# Shaping a nanobody against a ThiS family protein

The binder covers a patch of helix and neighboring loops on its target, a ThiS family protein from unclassified Methanoregulaceae. All structures and outcomes here come from computation, with no experiment to confirm them.

Target sequence: MKITVRMFGRFKQQFWDRKEVSVSEGATVMVALEEVISAFQEGRTTLFDDKGQVRNHIILMVNQKRISHAECGSVVLHDGDELAVLPPVAGG

Starting nanobody: QVQLQESGGGLVQAGGSLRLTCALSERISSFKSMGWFRQPPGKEREFVASLLAFTGYTHYTDSVKGRFTISRDNAENTLYLQMNSLKTEDTAVYYCAAAKKAVSLRAEQYDYWGQGTQVTVSS

Here is the predicted structure of the unmutated complex.
Amino acid sequence: MKITVRMFGRFKQQFWDRKEVSVSEGATVMVALEEVISAFQEGRTTLFDDKGQVRNHIILMVNQKRISHAECGSVVLHDGDELAVLPPVAGG
Amino acid sequence: QVQLQESGGGLVQAGGSLRLTCALSERISSFKSMGWFRQPPGKEREFVASLLAFTGYTHYTDSVKGRFTISRDNAENTLYLQMNSLKTEDTAVYYCAAAKKAVSLRAEQYDYWGQGTQVTVSS
Repeated sequence: MKITVRMFGRFKQQFWDRKEVSVSEGATVMVALEEVISAFQEGRTTLFDDKGQVRNHIILMVNQKRISHAECGSVVLHDGDELAVLPPVAGG
Repeated sequence: QVQLQESGGGLVQAGGSLRLTCALSERISSFKSMGWFRQPPGKEREFVASLLAFTGYTHYTDSVKGRFTISRDNAENTLYLQMNSLKTEDTAVYYCAAAKKAVSLRAEQYDYWGQGTQVTVSS
């Protein structure tokens, strides 16, 4: 299935603005992020700590609704879904 | 021909520990997903733990969370399952599995399987 991954703020320059990503059926948010990082490994330390968890200040949204980091392994994506990755707001 | 071989199973008393080892015939870095599954007597194969290669993310079924740890050694081409505080309900054949794409918890998404190793936990 295909989803859209959107990067915001400074992540646009480091990654891209938006991209279609092919993922396995029933993929969770973490499976989608694994596919993103496998294709763009330079971004791994930007998004993840050394234990494989999403860094604390990064905001994740599925179809414009925020999800918690604890839910990344359990929130299931569907064909055509949008996953947004937002950095913390610089300067406030 | 990718081959996976489990070892480290056996008989152990409840509360004990075992470490399962999965040797891979291909470089572990060629896989995006690795995991452990188990088949209890008379039941279907069920998910135990998984590891995503590039993020390093690990996921565990609720009944083993806090007791089992999945890990890998890239230099030895080896996947591990450390099993602590074993319970009789952990009795099963344990299977190592791998996939060359990122997959979630479903056994049918894994492409490569070992033959299994028996773990028996006595009360």

Numbering runs sequentially along each chain, without an antibody scheme. Swaps are always in the binder, and each candidate is compared with the parent sequence, the best design so far.

## 1. Positions 32 and 104

Would K to T at position 32, with S to K at position 104, be worth keeping? No, predicted binding declines sharply. In CDR1, the parent's K32 forms a salt bridge with target E35 and a hydrogen bond to target S38, while S104 in CDR3 grazes target V31. The candidate has no reliable pose, perhaps because short, neutral threonine cannot replace that bridge.

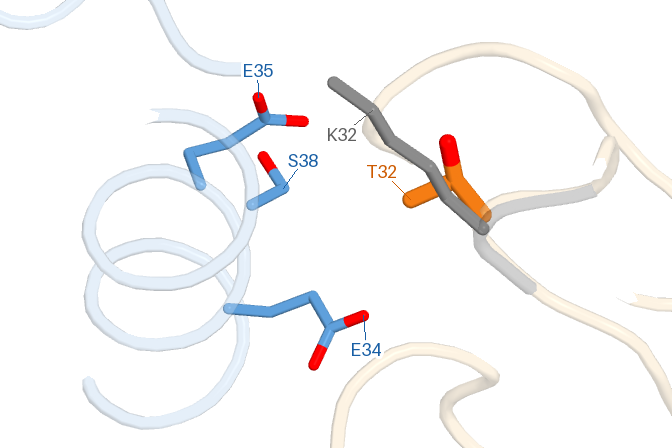
K to T at position 32, overlaid on the parent's pose near target E35 and S38, with the old side chain gray, the new orange and target residues blue. Only one of the repeated predictions is pictured each time, with dashes for its possible hydrogen bonds; the text follows the consensus of the predictions, so the two can differ.

## 2. Positions 52 and 101

Do L to F at position 52 and K to P at position 101 make a better binder? No, a much worse one is predicted. L52 in CDR2 rests against target M30 and E34; K101 in CDR3 is peripheral. With no dependable placement to inspect, either phenylalanine's shape or proline's rigidity could be responsible.

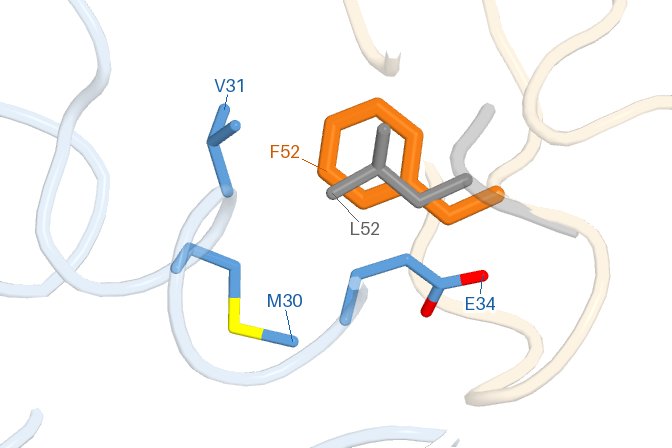
L to F at position 52, beside target M30, V31 and E34.

## 3. Positions 54 and 103

True or false: F to P at position 54, with V to L at position 103, costs binding. True, a large loss is predicted. The backbone of F54 in CDR2 hydrogen-bonds to target E34 and R44, while V103 in CDR3 only brushes the target. Proline has no backbone NH to donate, which may explain why no convincing complex emerges.

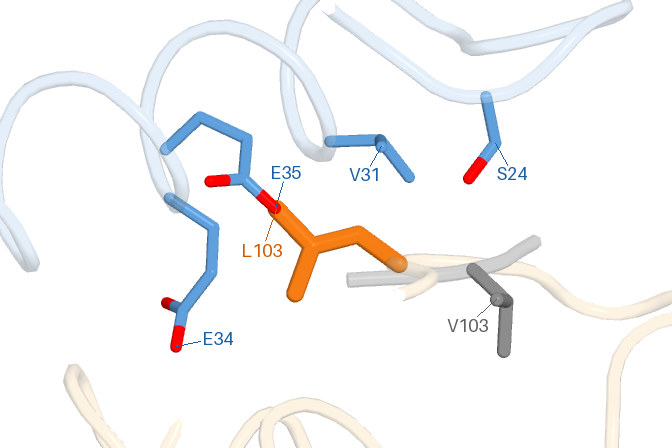
V to L at position 103, overlaid on the parent's pose near target S24 and V31.

## 4. Positions 55 and 103

Is the predicted effect of T to W at position 55, with V to Y at position 103, positive, negative or null? Strongly negative. T55 in CDR2 lies against target M30, E34 and F48, hydrogen-bonding to E34 through both side chain and backbone. The candidate's position is uncertain; tryptophan lacks the hydroxyl and probably needs too much room.

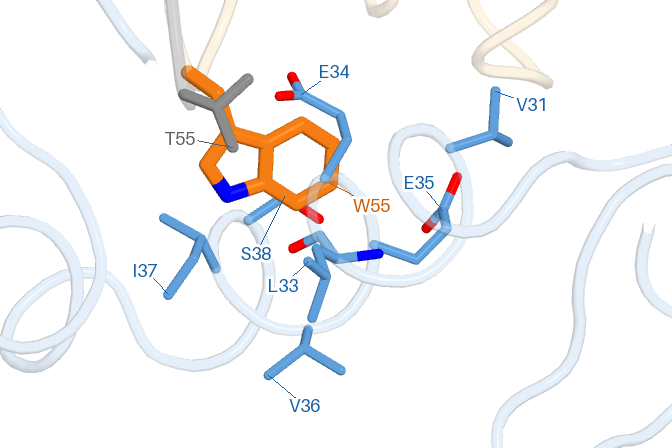
T to W at position 55, overlaid on the parent's pose near target E34, I37 and S38.

## 5. Positions 52 and 106

Are L to V at position 52 and R to Y at position 106 tolerated? No, predicted affinity falls steeply, and the docking is unreliable. Shorter valine may miss target M30, where leucine reaches. Tyrosine also removes a CDR3 positive charge near target E25, although R106 makes little contact there.

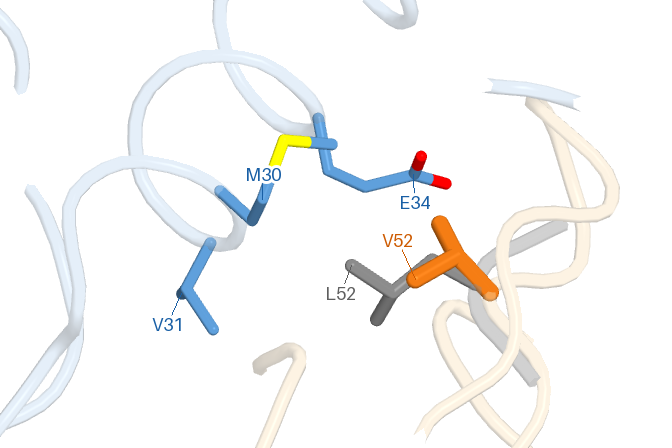
L to V at position 52, overlaid on the parent's pose near target M30 and E34.

## 6. Positions 54 and 57

If F to W at position 54 and Y to F at position 57 were adopted, would binding benefit? No, it is predicted to decline greatly. In CDR2, F54 lies against target E34, S38 and Q41, and Y57 against target M30, Q53 and G73. One ring grows and the other loses its hydroxyl, but without a trustworthy pose the cause is unclear.

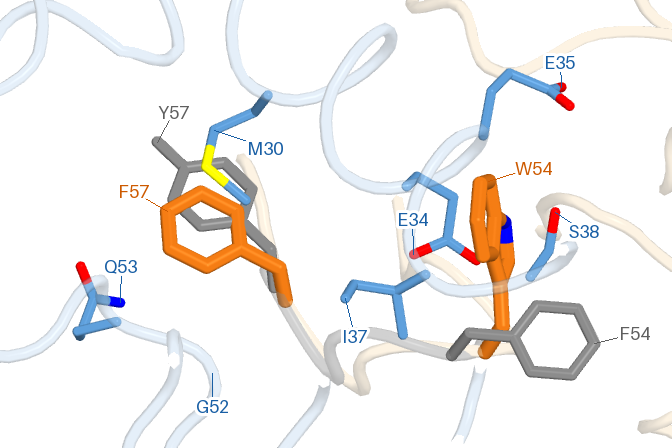
F to W at position 54 and Y to F at position 57, overlaid on the parent's pose near target M30, E34 and S38.

## 7. Positions 55 and 103

Do T to N at position 55 and V to N at position 103 improve the binder? No, it is predicted to be far worse, with no settled placement. Asparagine is polar, but its amide may not reproduce the hydroxyl bond from T55 to target E34. Position 103 also loses a nonpolar side chain near target V31.

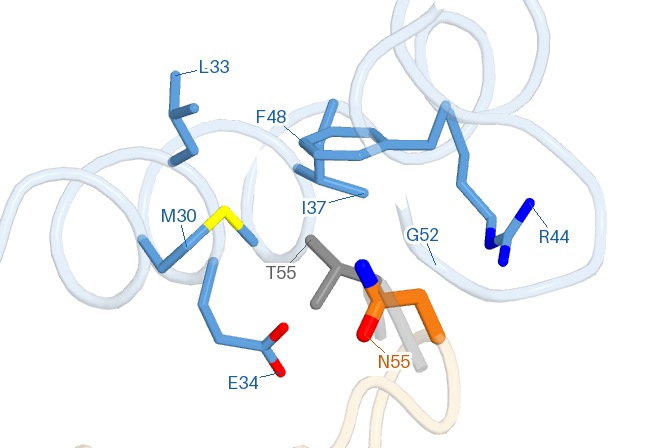
T to N at position 55, overlaid on the parent's pose near target E34, R44 and F48.

## 8. Positions 54 and 104

True or false: F to L at position 54, with S to I at position 104, weakens binding. True, binding is predicted to drop. L54 keeps its backbone bonds and meets target I37 and S38, while I104 settles against target M30 and V31. However, binder K32 loses its salt bridge and binder A53 its backbone bond to target E34. The added nonpolar contact apparently cannot compensate.

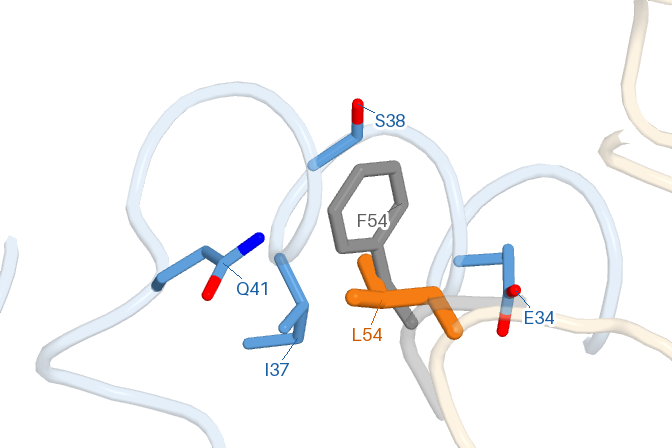
F to L at position 54, beside target E34, I37, S38 and Q41.

## 9. Positions 32 and 109

How do K to N at position 32 and Q to K at position 109 affect predicted affinity? Very negatively, leaving no credible pose. Neutral asparagine cannot form the salt bridge with target E35. Lysine also replaces the CDR3 glutamine that hydrogen-bonds to the backbone of target E25, so either swap could matter.

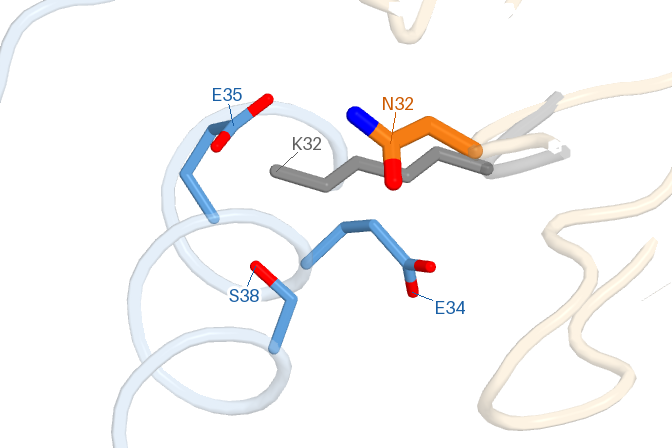
K to N at position 32, overlaid on the parent's pose near target E35 and S38.

## 10. Positions 32 and 53

Are K to R at position 32 and A to G at position 53 tolerated? Yes, predicted affinity is about unchanged, and the parent sequence stays. R32 preserves the links to target E35 and S38, suggesting that a long, positive side chain is what counts. Binder G53 in CDR2 keeps the bond to target E34, which uses only its backbone.

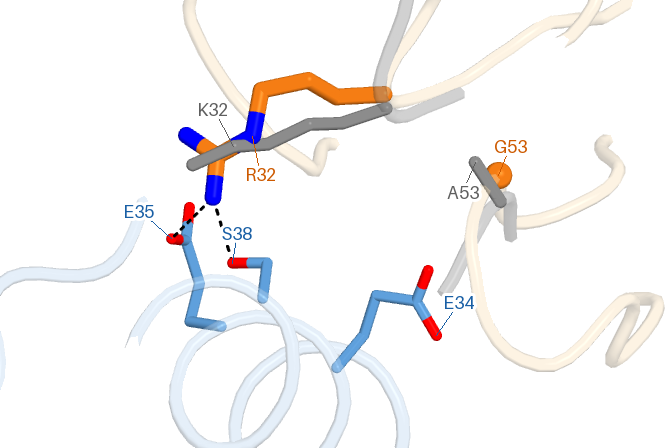
K to R at position 32 and A to G at position 53, beside target E34, E35 and S38.

## 11. Positions 57 and 106

Would Y to K at position 57, with R to V at position 106, be worth adopting? No, predicted binding deteriorates badly, and the complex is unresolved. Flexible lysine may be a poor substitute for a flat ring against target M30, Q53 and G73. Valine also removes the charge near target E25.

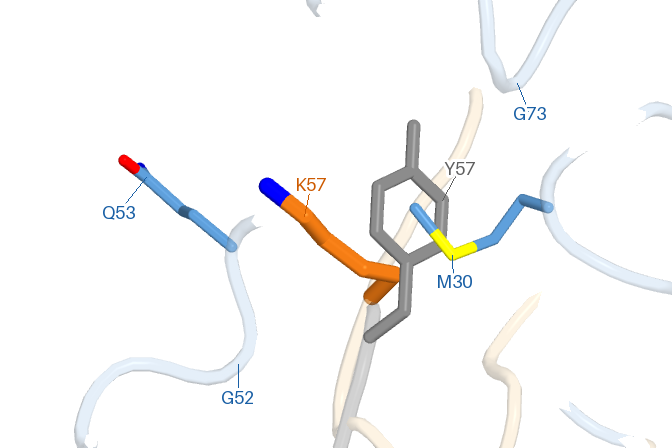
Y to K at position 57, beside target M30, Q53 and G73.

## 12. Positions 53 and 104

Do A to P at position 53 and S to T at position 104 make a better binder? No, the prediction is much worse and offers no firm pose. Proline could disrupt the backbone bond from binder A53 to target E34. Threonine adds just a methyl group near target V31, but is not tested alone.

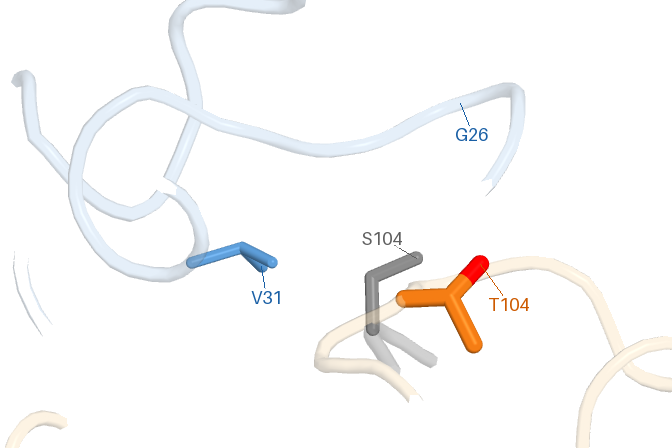
S to T at position 104, beside target G26 and V31.

## 13. Positions 54 and 55

True or false: F to L at position 54, with T to S at position 55, sacrifices binding. False; the candidate gains predicted binding and becomes the parent sequence. L54 lies against target I37, S38 and Q41. S55 retains the hydroxyl bond to target E34 and contact with target F48. Both backbones still bond to E34, though their bonds to target R44 drop out here. The smaller pair may fit the helix better, and candidate 8's loss seems not to come from leucine alone.

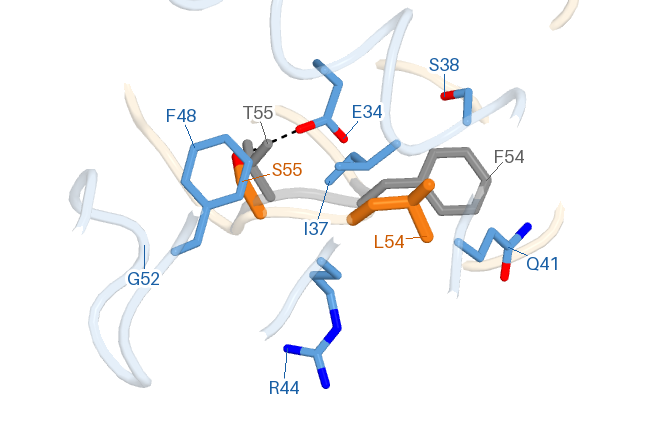
F to L at position 54 and T to S at position 55, beside target E34, I37 and F48.

## 14. Positions 57 and 106

Is the predicted effect of Y to W at position 57, with R to I at position 106, positive, negative or null? Heavily negative. W57 still meets target M30 and G73, but trades target Q53 for G52. R106 now rests on target E25, which I106 hardly reaches, and binder H59 loses a hydrogen bond to target T28. The larger ring or the lost arginine may unsettle this edge.

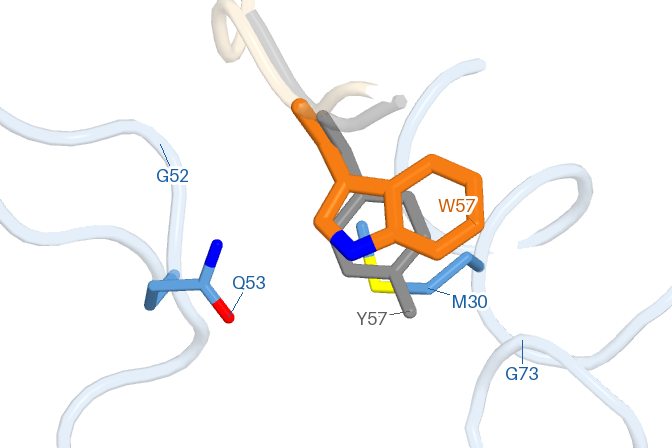
Y to W at position 57, beside target M30, G52, Q53 and G73.

## 15. Positions 53 and 58

Are A to N at position 53 and T to K at position 58 tolerated? Yes, predicted affinity even improves, and both swaps enter the parent sequence. N53 keeps the same backbone bond to target E34, and position 58 in CDR2 has no lasting target contact before or after. The contacts do not explain this gain.

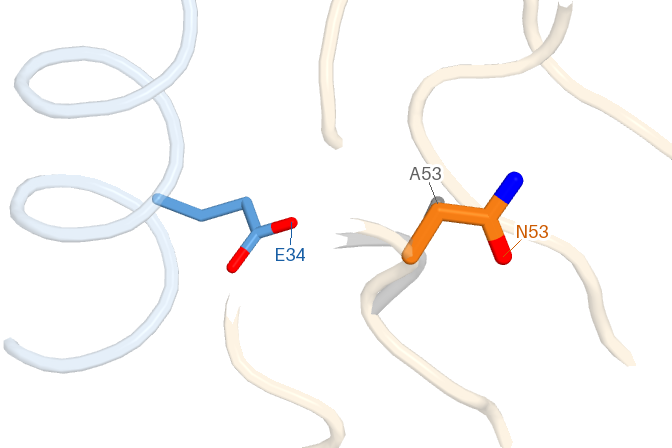
A to N at position 53, beside target E34.

## 16. Positions 104 and 109

Would S to D at position 104, with Q to N at position 109, be worth keeping? Yes, predicted binding improves, and both carry forward. In the parent, these residues only skim the target. D104 now hydrogen-bonds to target T28 and lies against T28 and V31, while N109 bonds to the backbone of target E25. These short polar side chains plausibly secure CDR3 together.

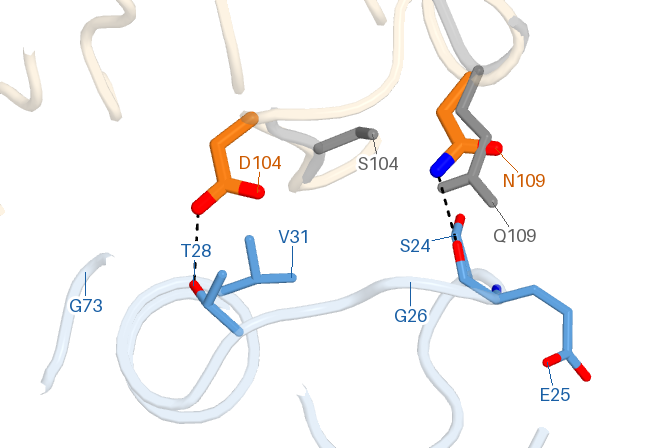
S to D at position 104 and Q to N at position 109, with the old binder overlaid on the new pose near target E25, T28 and V31.

## 17. Positions 54 and 102

Do L to F at position 54 and A to V at position 102 improve the binder? No, it is predicted to be worse. F54 adds contact with target Q41 and R44. In CDR3, V102 reaches target V31 but lacks alanine's backbone bond to target E35. Binder K32 loses both polar links, and N53 its bond to target E34. As in candidate 8, extra bulk may displace more valuable contacts.

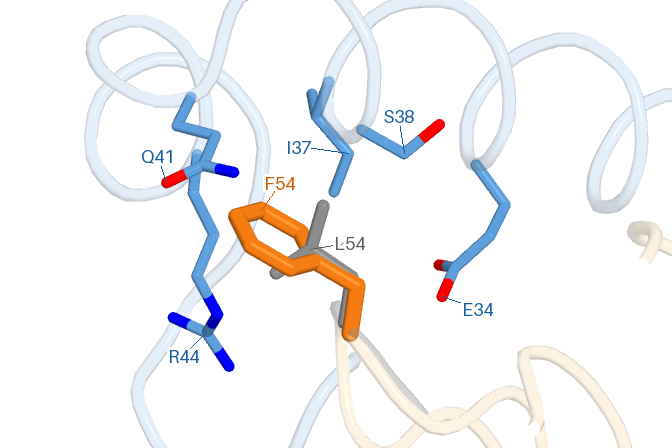
L to F at position 54, beside target I37, S38, Q41 and R44.

## 18. Positions 52 and 54

True or false: L to H at position 52, with L to K at position 54, costs binding. False; predicted binding is roughly retained, and the parent sequence stays. H52 keeps contact with target M30 and E34 and adds V31. K54 preserves the backbone bonds and touches target I37, presumably through its hydrocarbon stem. Binder K32 loses its hydrogen bond to target S38 but keeps its salt bridge.

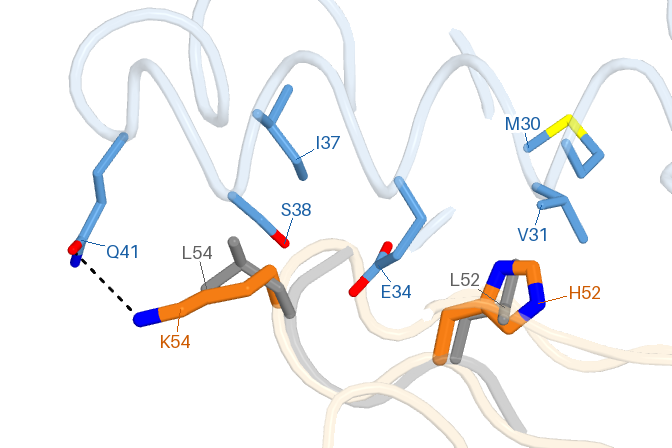
L to H at position 52 and L to K at position 54, beside target M30, E34 and I37.

## 19. Positions 53 and 57

What is the predicted effect of N to Y at position 53, with Y to F at position 57? Essentially null, so neither is kept. Y53 maintains the backbone bond to target E34. F57 covers the same target residues as tyrosine but loses a hydrogen bond to the backbone of target G73. That bond appears dispensable here, casting suspicion on W54 in candidate 6, although the parents differ.

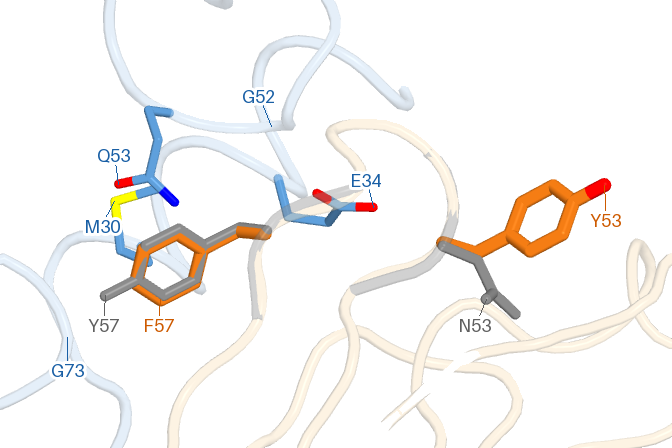
N to Y at position 53 and Y to F at position 57, beside target M30, E34 and G73.

## What this target wants

Candidate 16 is the best design, with a confidently modelled interface and far better predicted binding than the start. It carries N53, L54, S55, K58, D104 and N109.

Final sequence: QVQLQESGGGLVQAGGSLRLTCALSERISSFKSMGWFRQPPGKEREFVASLLNLSGYKHYTDSVKGRFTISRDNAENTLYLQMNSLKTEDTAVYYCAAAKKAVDLRAENYDYWGQGTQVTVSS

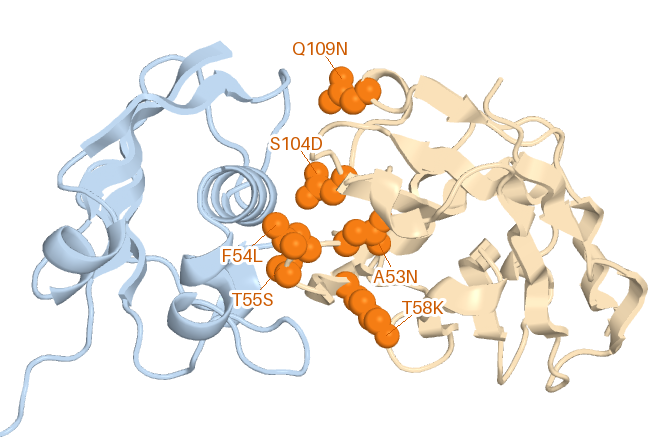
The final complex, with the target pale blue, the binder pale orange and side chains that differ from the start as orange spheres.

Because the swaps come in pairs, individual preferences remain inferences. The predictions favor an interface centered on target E34 and E35. The backbone of binder positions 53 to 55 bonds to E34, helped by a small hydroxyl side chain, S or T, at 55. E35 pairs with K or R at binder position 32 and with the backbone of binder A102.

Around this center, the predictions favor L or H at binder position 52 against target M30, L or K at 54 against target I37, and Y or F at 57 over target M30 and G73. In CDR3, they favor D104 beside target T28, with R106 and N109 beside target E25.

They disfavor proline at binder positions 53 and 54, tryptophan at 54, 55 or 57, and neutral replacements at 32 or 106. Added nonpolar contact is also a poor predicted bargain when it costs the polar links to target E34 and E35.